Reading changes to a nanobody against a DUF1476 protein

The target is a DUF1476 domain-containing protein from Lichenibacterium, possibly just one domain of it. The site spans two helical stretches of the target, one containing D20, F23, R24, A27, R28 and R31, the other S53, L56, M57 and V60.

Target sequence: MTTFDDRERAFENLFAHDQDLAFRAQARRNRDIGLWAAGQLGQSGEAADLYASQVLMASVEKGGTEAVIAKVREDLARHGVAVSDHQIRHRMDEMLASAIDHVKHD

The binder is a 116-residue nanobody, numbered sequentially rather than by an antibody scheme.

Starting binder: QVQLVESGGGLVRTGGSLRLSCAASGSGHNIILTKWYRQAPGLQREWIATILSSDTKEYASSVEGRFTGSRENEETVYLYLNNLEPEDTAVYYCEVFIIATLKTYWGQGTQVTVSS

Predicted complex (target, then binder):
Amino acid sequence: MTTFDDRERAFENLFAHDQDLAFRAQARRNRDIGLWAAGQLGQSGEAADLYASQVLMASVEKGGTEAVIAKVREDLARHGVAVSDHQIRHRMDEMLASAIDHVKHD
Amino acid sequence: QVQLVESGGGLVRTGGSLRLSCAASGSGHNIILTKWYRQAPGLQREWIATILSSDTKEYASSVEGRFTGSRENEETVYLYLNNLEPEDTAVYYCEVFIIATLKTYWGQGTQVTVSS
């Protein structure tokens, strides 16, 4: 029989685990949107991987999701590709769902 | 493959200081997030610090003010242990998140022994 204390401890453990999963999923999402953007910039192979790493680092260094969106929009605009913040955010939301599923099976 | 090597442990007197390092081997391995843990004999592993690549750092209350984490470069991070006490005696571990693989890695641990 589960007591209140046992149930509370189980929720706390799940919450801690979910925070780690959330971080890893967000990191994967940010790299994935970077890879997508690299493709729009005509990059492949190592160049695309480097760009995606720079996009992920922007999230860590400059302000999370909004920094990623700004970097991708500006880089694409400079390359003549017009994509709105809404379109980028929508792609990132789809990528987050996939990233969560991937991280859970790591 | 990514290999994570901890070093800098040793024997030190109470009040002394040590610098632990955690280094990822191989080219292109950027450390983004570092967590430090320790495990004293007979006790469970204890989280002691989380260091993000920016200025975001968190410490357990047992070490706050005495321990400081820092990033040396993209592949190496440090944990400075100051004002050490016998109760700090433990094996210290780092866990790092590597950008190139999007995975976390653990080091083998480095022994810290604080004598009275």
């Amino acid at each position: 029989m589960t007591t209140f204390d046992d149930r509370e401890r189980a929720f706390e453990n799940l919450f801690a685990h979910d925070q780690d999963l959330a971080f890893r999923a967000q990191a994967r999402r940010n790299r994935d949107i970077g890879l997508w953007a690299a493709g729009q910039l005509g990059q492949s192979g190592e160049a695309a991987d480097l760009y995606a790493s720079q996009v992920l680092m922007a999230s860590v260094e400059k302000g999370g999701t909004e920094a990623v969106i700004a970097k991708v929009r500006e880089d694409l605009a400079r390359h003549g590709v017009a994509v709105s913040d809404h379109q980028i955010r929508h792609r990132m939301d789809e990528m987050l769902a996939s990233a969560i599923d991937h991280v859970k099976h790591d | 493959q990514v290999q994570l090597v901890e070093s800098g442990g040793g024997l030190v007197r109470t009040g002394g200081s040590l610098r632990l390092s955690c280094a990822a081997s191989g080219s292109g391995h950027n450390i983004i997030l570092t967590k430090w843990y320790r495990q004293a004999p007979g006790l469970q592993r204890e989280w002691i610090a989380t260091i993000l690549s920016s200025d975001t750092k968190e410490y357990a209350s047992s070490v706050e003010g005495r321990f400081t984490g820092s990033r040396e470069n993209e592949e190496t991070v440090y944990l400075y242990l100051n004002n050490l006490e016998p109760e700090d005696t433990a094996v210290y571990y780092c866990e790092v998140f590597i950008i190139a693989t999007l995975k976390t890695y653990w080091g083998q641990g480095t022994q810290v022994t604080v004598s009275s």

All structures and outcomes here are computed, and experiments might disagree. Each trial changes the running best, which is initially the starting binder.

Trial 1. Problem: Binder L33 in CDR1 rests on target F23, and binder I99 in CDR3 lies against target S53, L56 and M57. Would you expect L33T+I99L to help engagement? Solution: No, it is predicted to hinder it. The model cannot place this variant reliably. Threonine may cover F23 less well, but the two changes cannot be judged separately.

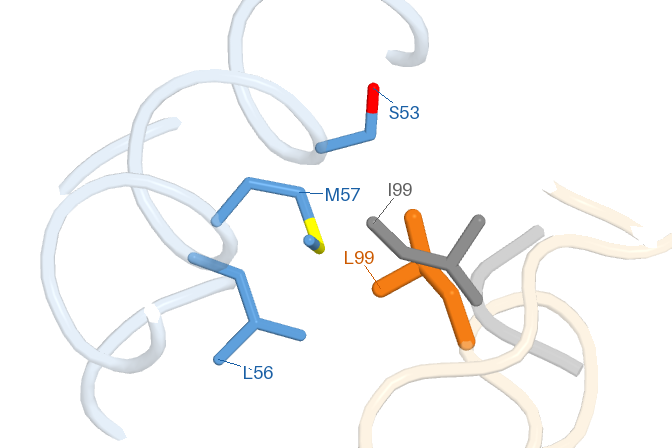
I99L beside target S53, L56 and M57, with the old side chain gray, the new one orange and target residues blue. These views use one predicted model apiece and draw its polar contacts as dashes; a bond that most other predictions lack is treated as absent in the text.

Trial 2. Problem: Binder L33 touches target F23, while binder L102 in CDR3 leans on target R28 and R31. What is the verdict on L33W+L102Y? Solution: Unfavorable, with weaker predicted binding. No dependable pose emerges. Either ring might be too bulky for the space a leucine fills.

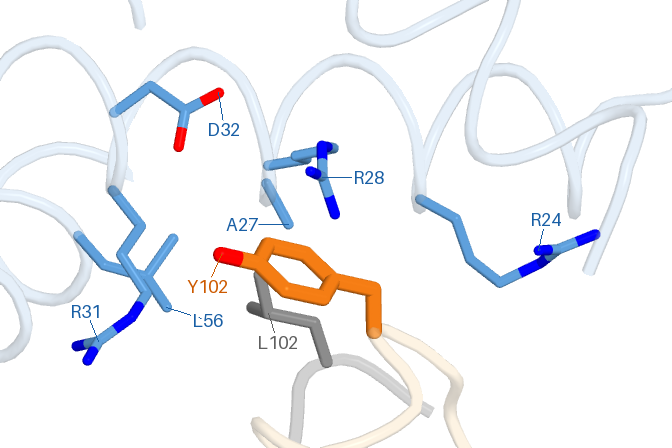
L102Y with target A27, R28, R31 and nearby residues.

Trial 3. Problem: Binder F97 in CDR3 sits against target F23, R24 and A27, and binder I99 against target S53, L56 and M57. Would F97W+I99F be a step backward? Solution: Yes, predicted binding worsens, and the pose is uncertain. Enlarging two nearby side chains may crowd the interface, though one change alone could be responsible.

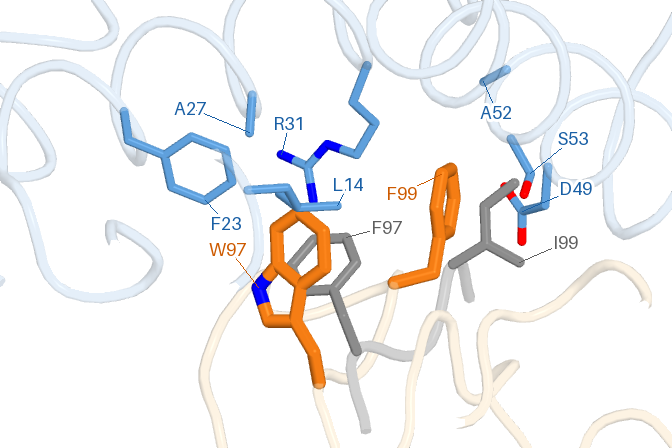
F97W+I99F with target residues including F23, A27, R31 and S53.

Trial 4. Problem: Binder S53 in CDR2 grazes target M57 and V60, and binder I99 meets target S53, L56 and M57. Would S53Y+I99Y destabilise the complex? Solution: Yes, the model expects a less stable complex. With no trustworthy placement, there are no contacts to show which tyrosine matters.

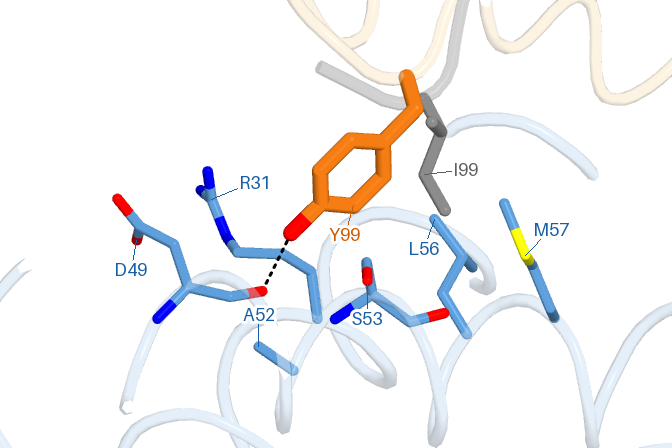
I99Y with target S53, L56, M57 and nearby residues.

Trial 5. Problem: Binder L33 and L52, the latter in CDR2, both touch target F23. If you were ordering L33A+L52A, would you expect better or worse binding than the running best? Solution: Worse, by prediction, and without a settled pose. Trimming both leucines to methyl groups plausibly removes too much cover from the F23 ring.

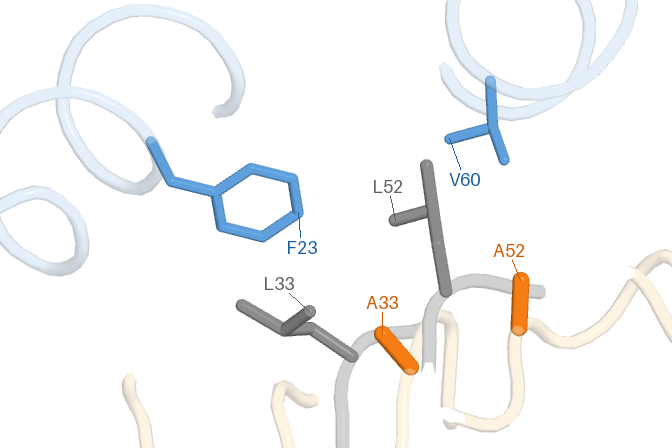
L33A+L52A with target F23 and V60.

Trial 6. Problem: Binder F97 contacts target F23, R24 and A27. Should F97H help the binder engage? Solution: No, the model expects poorer engagement and finds no convincing pose. Histidine keeps a ring, but a smaller, more polar one, which probably suits this largely nonpolar patch less well.

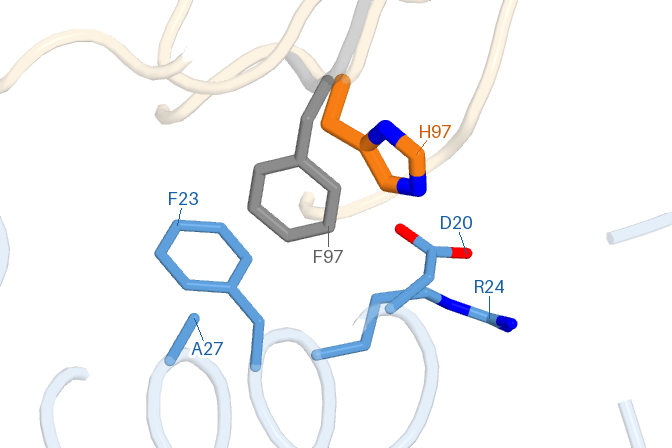
F97H with target D20, F23, R24 and A27.

Trial 7. Problem: Binder S54 in CDR2 only brushes target V60, while binder L102 rests on target R28 and R31. What is the verdict on S54F+L102A? Solution: Unfavorable, with weaker computed binding and an unresolved pose. Arginine's carbon chain offers a surface for hydrophobic packing that alanine may fail to reach, although the added phenylalanine could also interfere.

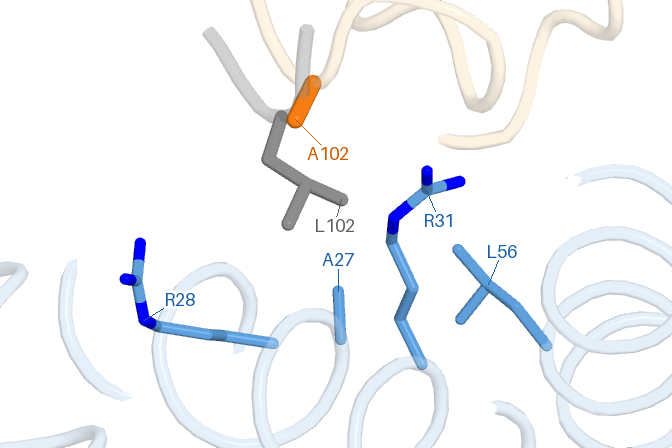
L102A with target A27, R28, R31 and L56.

Trial 8. Problem: Starting again from binder S54 near target V60 and binder L102 on target R28 and R31, would S54R+L102G be a step backward? Solution: Yes, modelled binding worsens, and placement is again doubtful. Glycine removes the side chain and may loosen CDR3. Shortening L102 is common to this trial and the previous one, but neither isolates it.

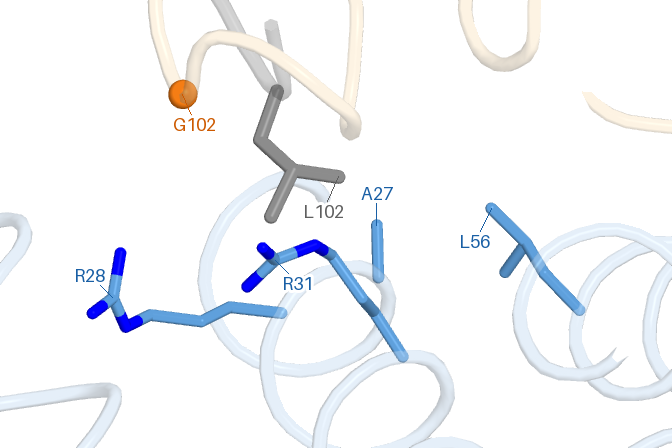
L102G with target A27, R28, R31 and L56.

Trial 9. Problem: Binder F97 lies across target F23, R24 and A27. Would F97A destabilise the complex? Solution: Yes, the complex is predicted to be less stable, with no reliable pose. Together with F97H, this suggests that the position needs phenylalanine's broad nonpolar face.

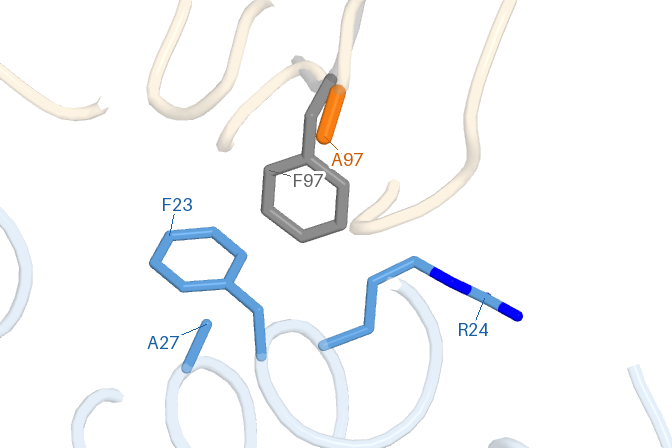
F97A with target F23, R24 and A27.

Trial 10. Problem: Binder L102 lies along target R28 and R31. Before ordering L102Y alone, would you expect better or worse binding? Solution: Worse; predicted binding drops and the pose is unclear. Tyrosine can pair well with arginine, but leucine's compact shape may fit better here. This change could by itself account for trial 2.

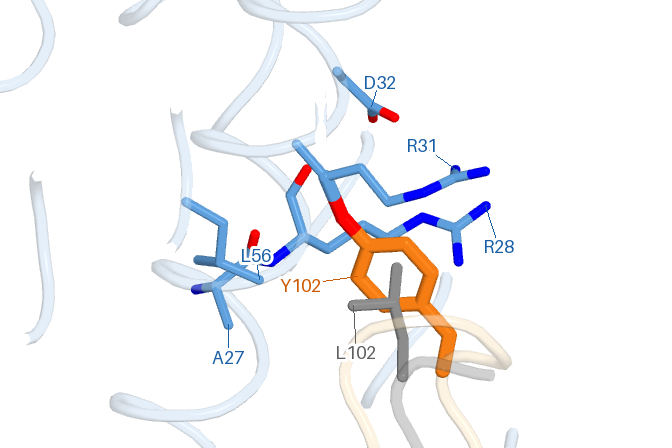
L102Y with target A27, R28, R31, D32 and L56.

Trial 11. Problem: Binder G28 in CDR1 has no consistent target contact, and binder L52 touches target F23. Would you expect G28H+L52R to help engagement? Solution: Yes, it is predicted to help, and both changes enter the running best. Binder R52 keeps the contact with target F23, adds target Q19 and forms a salt bridge with target D20, which binder K35 now touches too. Binder H28 merely grazes target E46. Arginine's long chain and charged tip seem suited to a ring beside an acid, though neither change is tested alone.

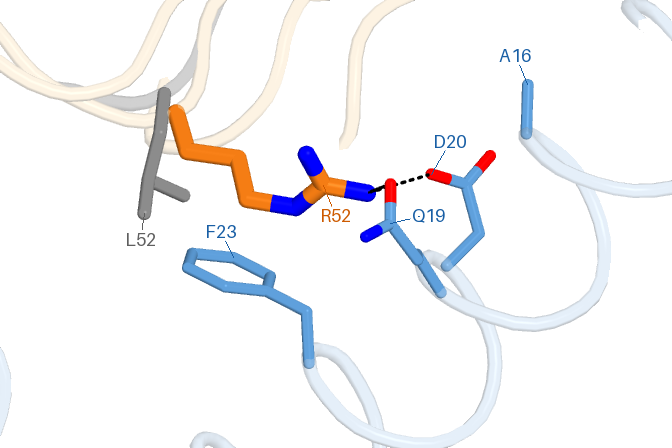
L52R with target A16, Q19, D20 and F23, the old binder overlaid on the new pose.

Trial 12. Problem: In the running best, binder S54 makes no steady target contact. What is the verdict on S54D? Solution: Favorable, with stronger predicted binding, so it is kept. Binder D54 lightly touches target V60 and K62, and attraction to the lysine may help. Yet the salt bridge from binder R52 disappears, as do contacts from binder I32 to target L56 and binder I99 to target S53. The contacts do not really explain the gain.

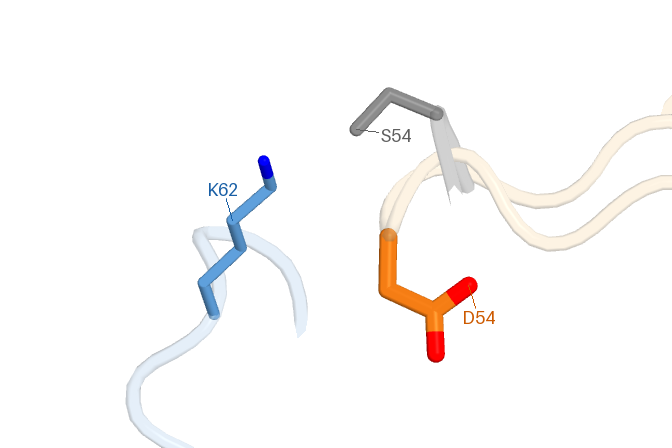
S54D with target K62, the old binder overlaid on the new pose.

Trial 13. Problem: Binder I99 now touches target L56 and M57. Would I99L be a step backward? Solution: No, it is a predicted step forward and joins the running best. Leucine holds both contacts and reaches target S53, while the bridge from binder R52 to target D20 returns. Branching farther from the backbone may fit this helix better. Trial 1 included the same change, but with L33T and on a different background.

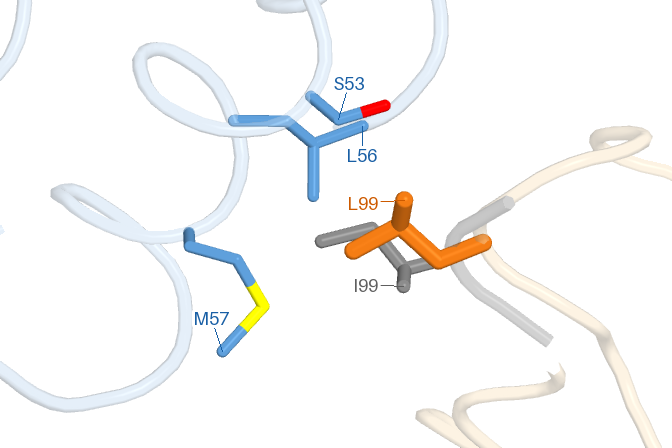
I99L with target S53, L56 and M57.

Trial 14. Problem: Binder I32 in CDR1 rests on target F23. Would I32F destabilise the complex? Solution: Yes, computed stability falls. Binder F32 touches target F23 and A27, and binder L33 gains target R24. However, binder L99 loses target S53 and M57, and binder S53 loses its hydrogen bond to the backbone of target V60. The larger ring seems to ease the binder away from the second helix.

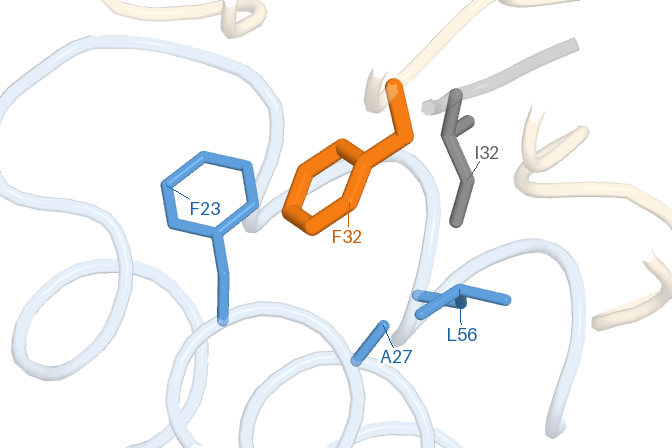
I32F with target F23, A27 and L56.

Trial 15. Problem: Binder L33 now contacts target D20 and F23. Would an order of L33R bring better or worse binding? Solution: Far worse, the model predicts. Binder R33 keeps target F23 and forms a salt bridge with target D20, but the pose shifts. Binder K35 loses target D20, and framework residue E46 loses its packing and salt bridge with target R9. Another positive charge near binder K35 and R52 may be accommodated only at the expense of other contacts.

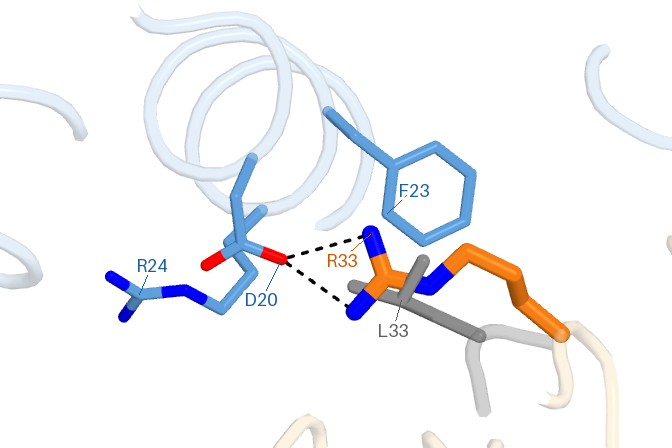
L33R with target D20, F23 and R24.

Trial 16. Problem: Binder L99 sits against target S53, L56 and M57. Should L99W help engagement? Solution: No, it is expected to hinder it. Tryptophan keeps target S53 and L56 and reaches R31 and A52, but gives up M57. Hydrogen bonds from binder S53 to target V60 and from the backbone of binder S61 to target E12 also vanish. The double ring is probably too large to sit as leucine does.

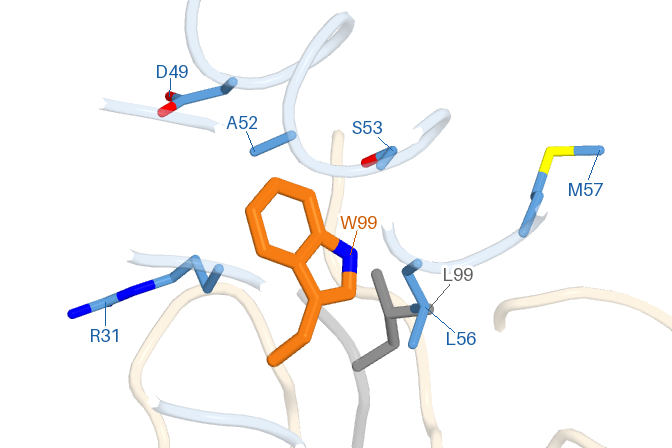
L99W with target R31, D49, A52, S53, L56 and M57.

Trial 17. Problem: Binder E58 in CDR2 forms a hydrogen bond with target Q19. What is the verdict on E58N? Solution: Indifferent, with no real change in predicted binding, so E58 stays. The shorter asparagine only skims target Q19, binder R52 loses its salt bridge, and binder E95 approaches the similarly charged target D20. These polar contacts appear to contribute little on balance.

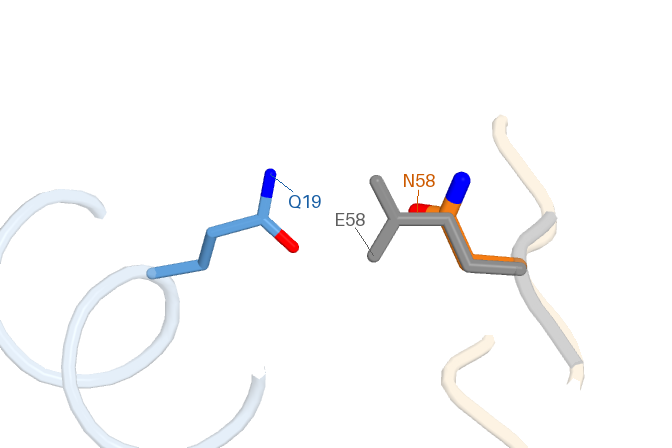
E58N with target Q19.

Trial 18. Problem: Binder N30 in CDR1 barely reaches target M57, and binder L99 touches target S53, L56 and M57. Would N30Y+L99F be a step backward? Solution: No, the model predicts a step forward, and both are kept. Binder Y30 lies against target M57, V60 and E61, hydrogen bonding to E61. Binder F99 retains leucine's partners and adds target V60, while binder T104 gains target R24. Broader packing apparently outweighs the loss of salt bridges from binder K35 and R52 to target D20, and the approach of binder E74 and E95 to target E61 and D20 respectively. Neither change can take the credit alone.

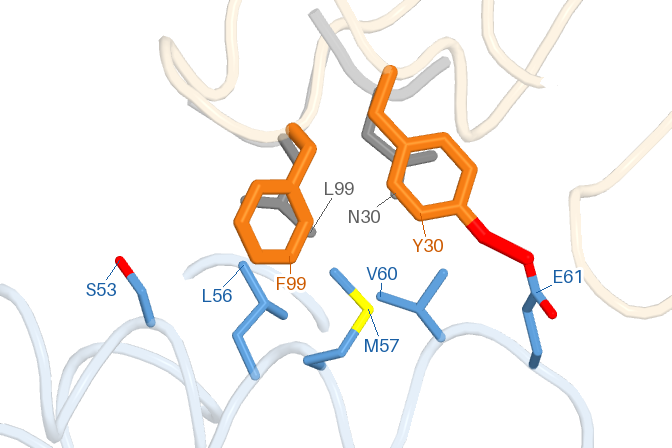
N30Y+L99F with target S53, L56, M57, V60 and E61.

The overall best is the design from trial 18, which differs from the start by G28H+N30Y+L52R+S54D+I99F. Its interface is modelled with confidence, and its predicted binding is far better than the start's.

Final binder: QVQLVESGGGLVRTGGSLRLSCAASGSHHYIILTKWYRQAPGLQREWIATIRSDDTKEYASSVEGRFTGSRENEETVYLYLNNLEPEDTAVYYCEVFIFATLKTYWGQGTQVTVSS

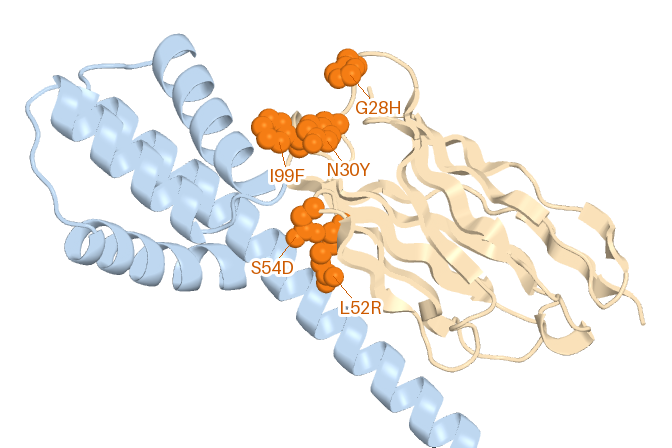
The final complex, with the target pale blue, the binder pale orange and side chains that differ from the start as orange spheres.

The predictions favor close-fitting nonpolar cover on both target helices. Around target F23, they favor isoleucine at binder 32, leucine at 33 and phenylalanine at 97, with leucine at 102 against target R28 and R31. Arginine at binder 52, introduced alongside H28, also covers F23. On target S53 to V60, they favor leucine at binder 99, or phenylalanine together with tyrosine at 30, which reaches target E61.

Polar contacts complete the modelled interface. Binder S53 bonds to the backbone of target V60, and framework residues R45, E46, W47 and S61 hold the target between E8 and A16, though the framework itself is never varied. Aspartate is favored at binder 54, for uncertain reasons.

The predictions disfavor a smaller or more polar residue at binder 97, tyrosine at 102, phenylalanine at 32, tryptophan at 99 and especially arginine at 33. Salt bridges to target D20 come and go without tracking the outcome, so avoid gaining one at the expense of the overall fit.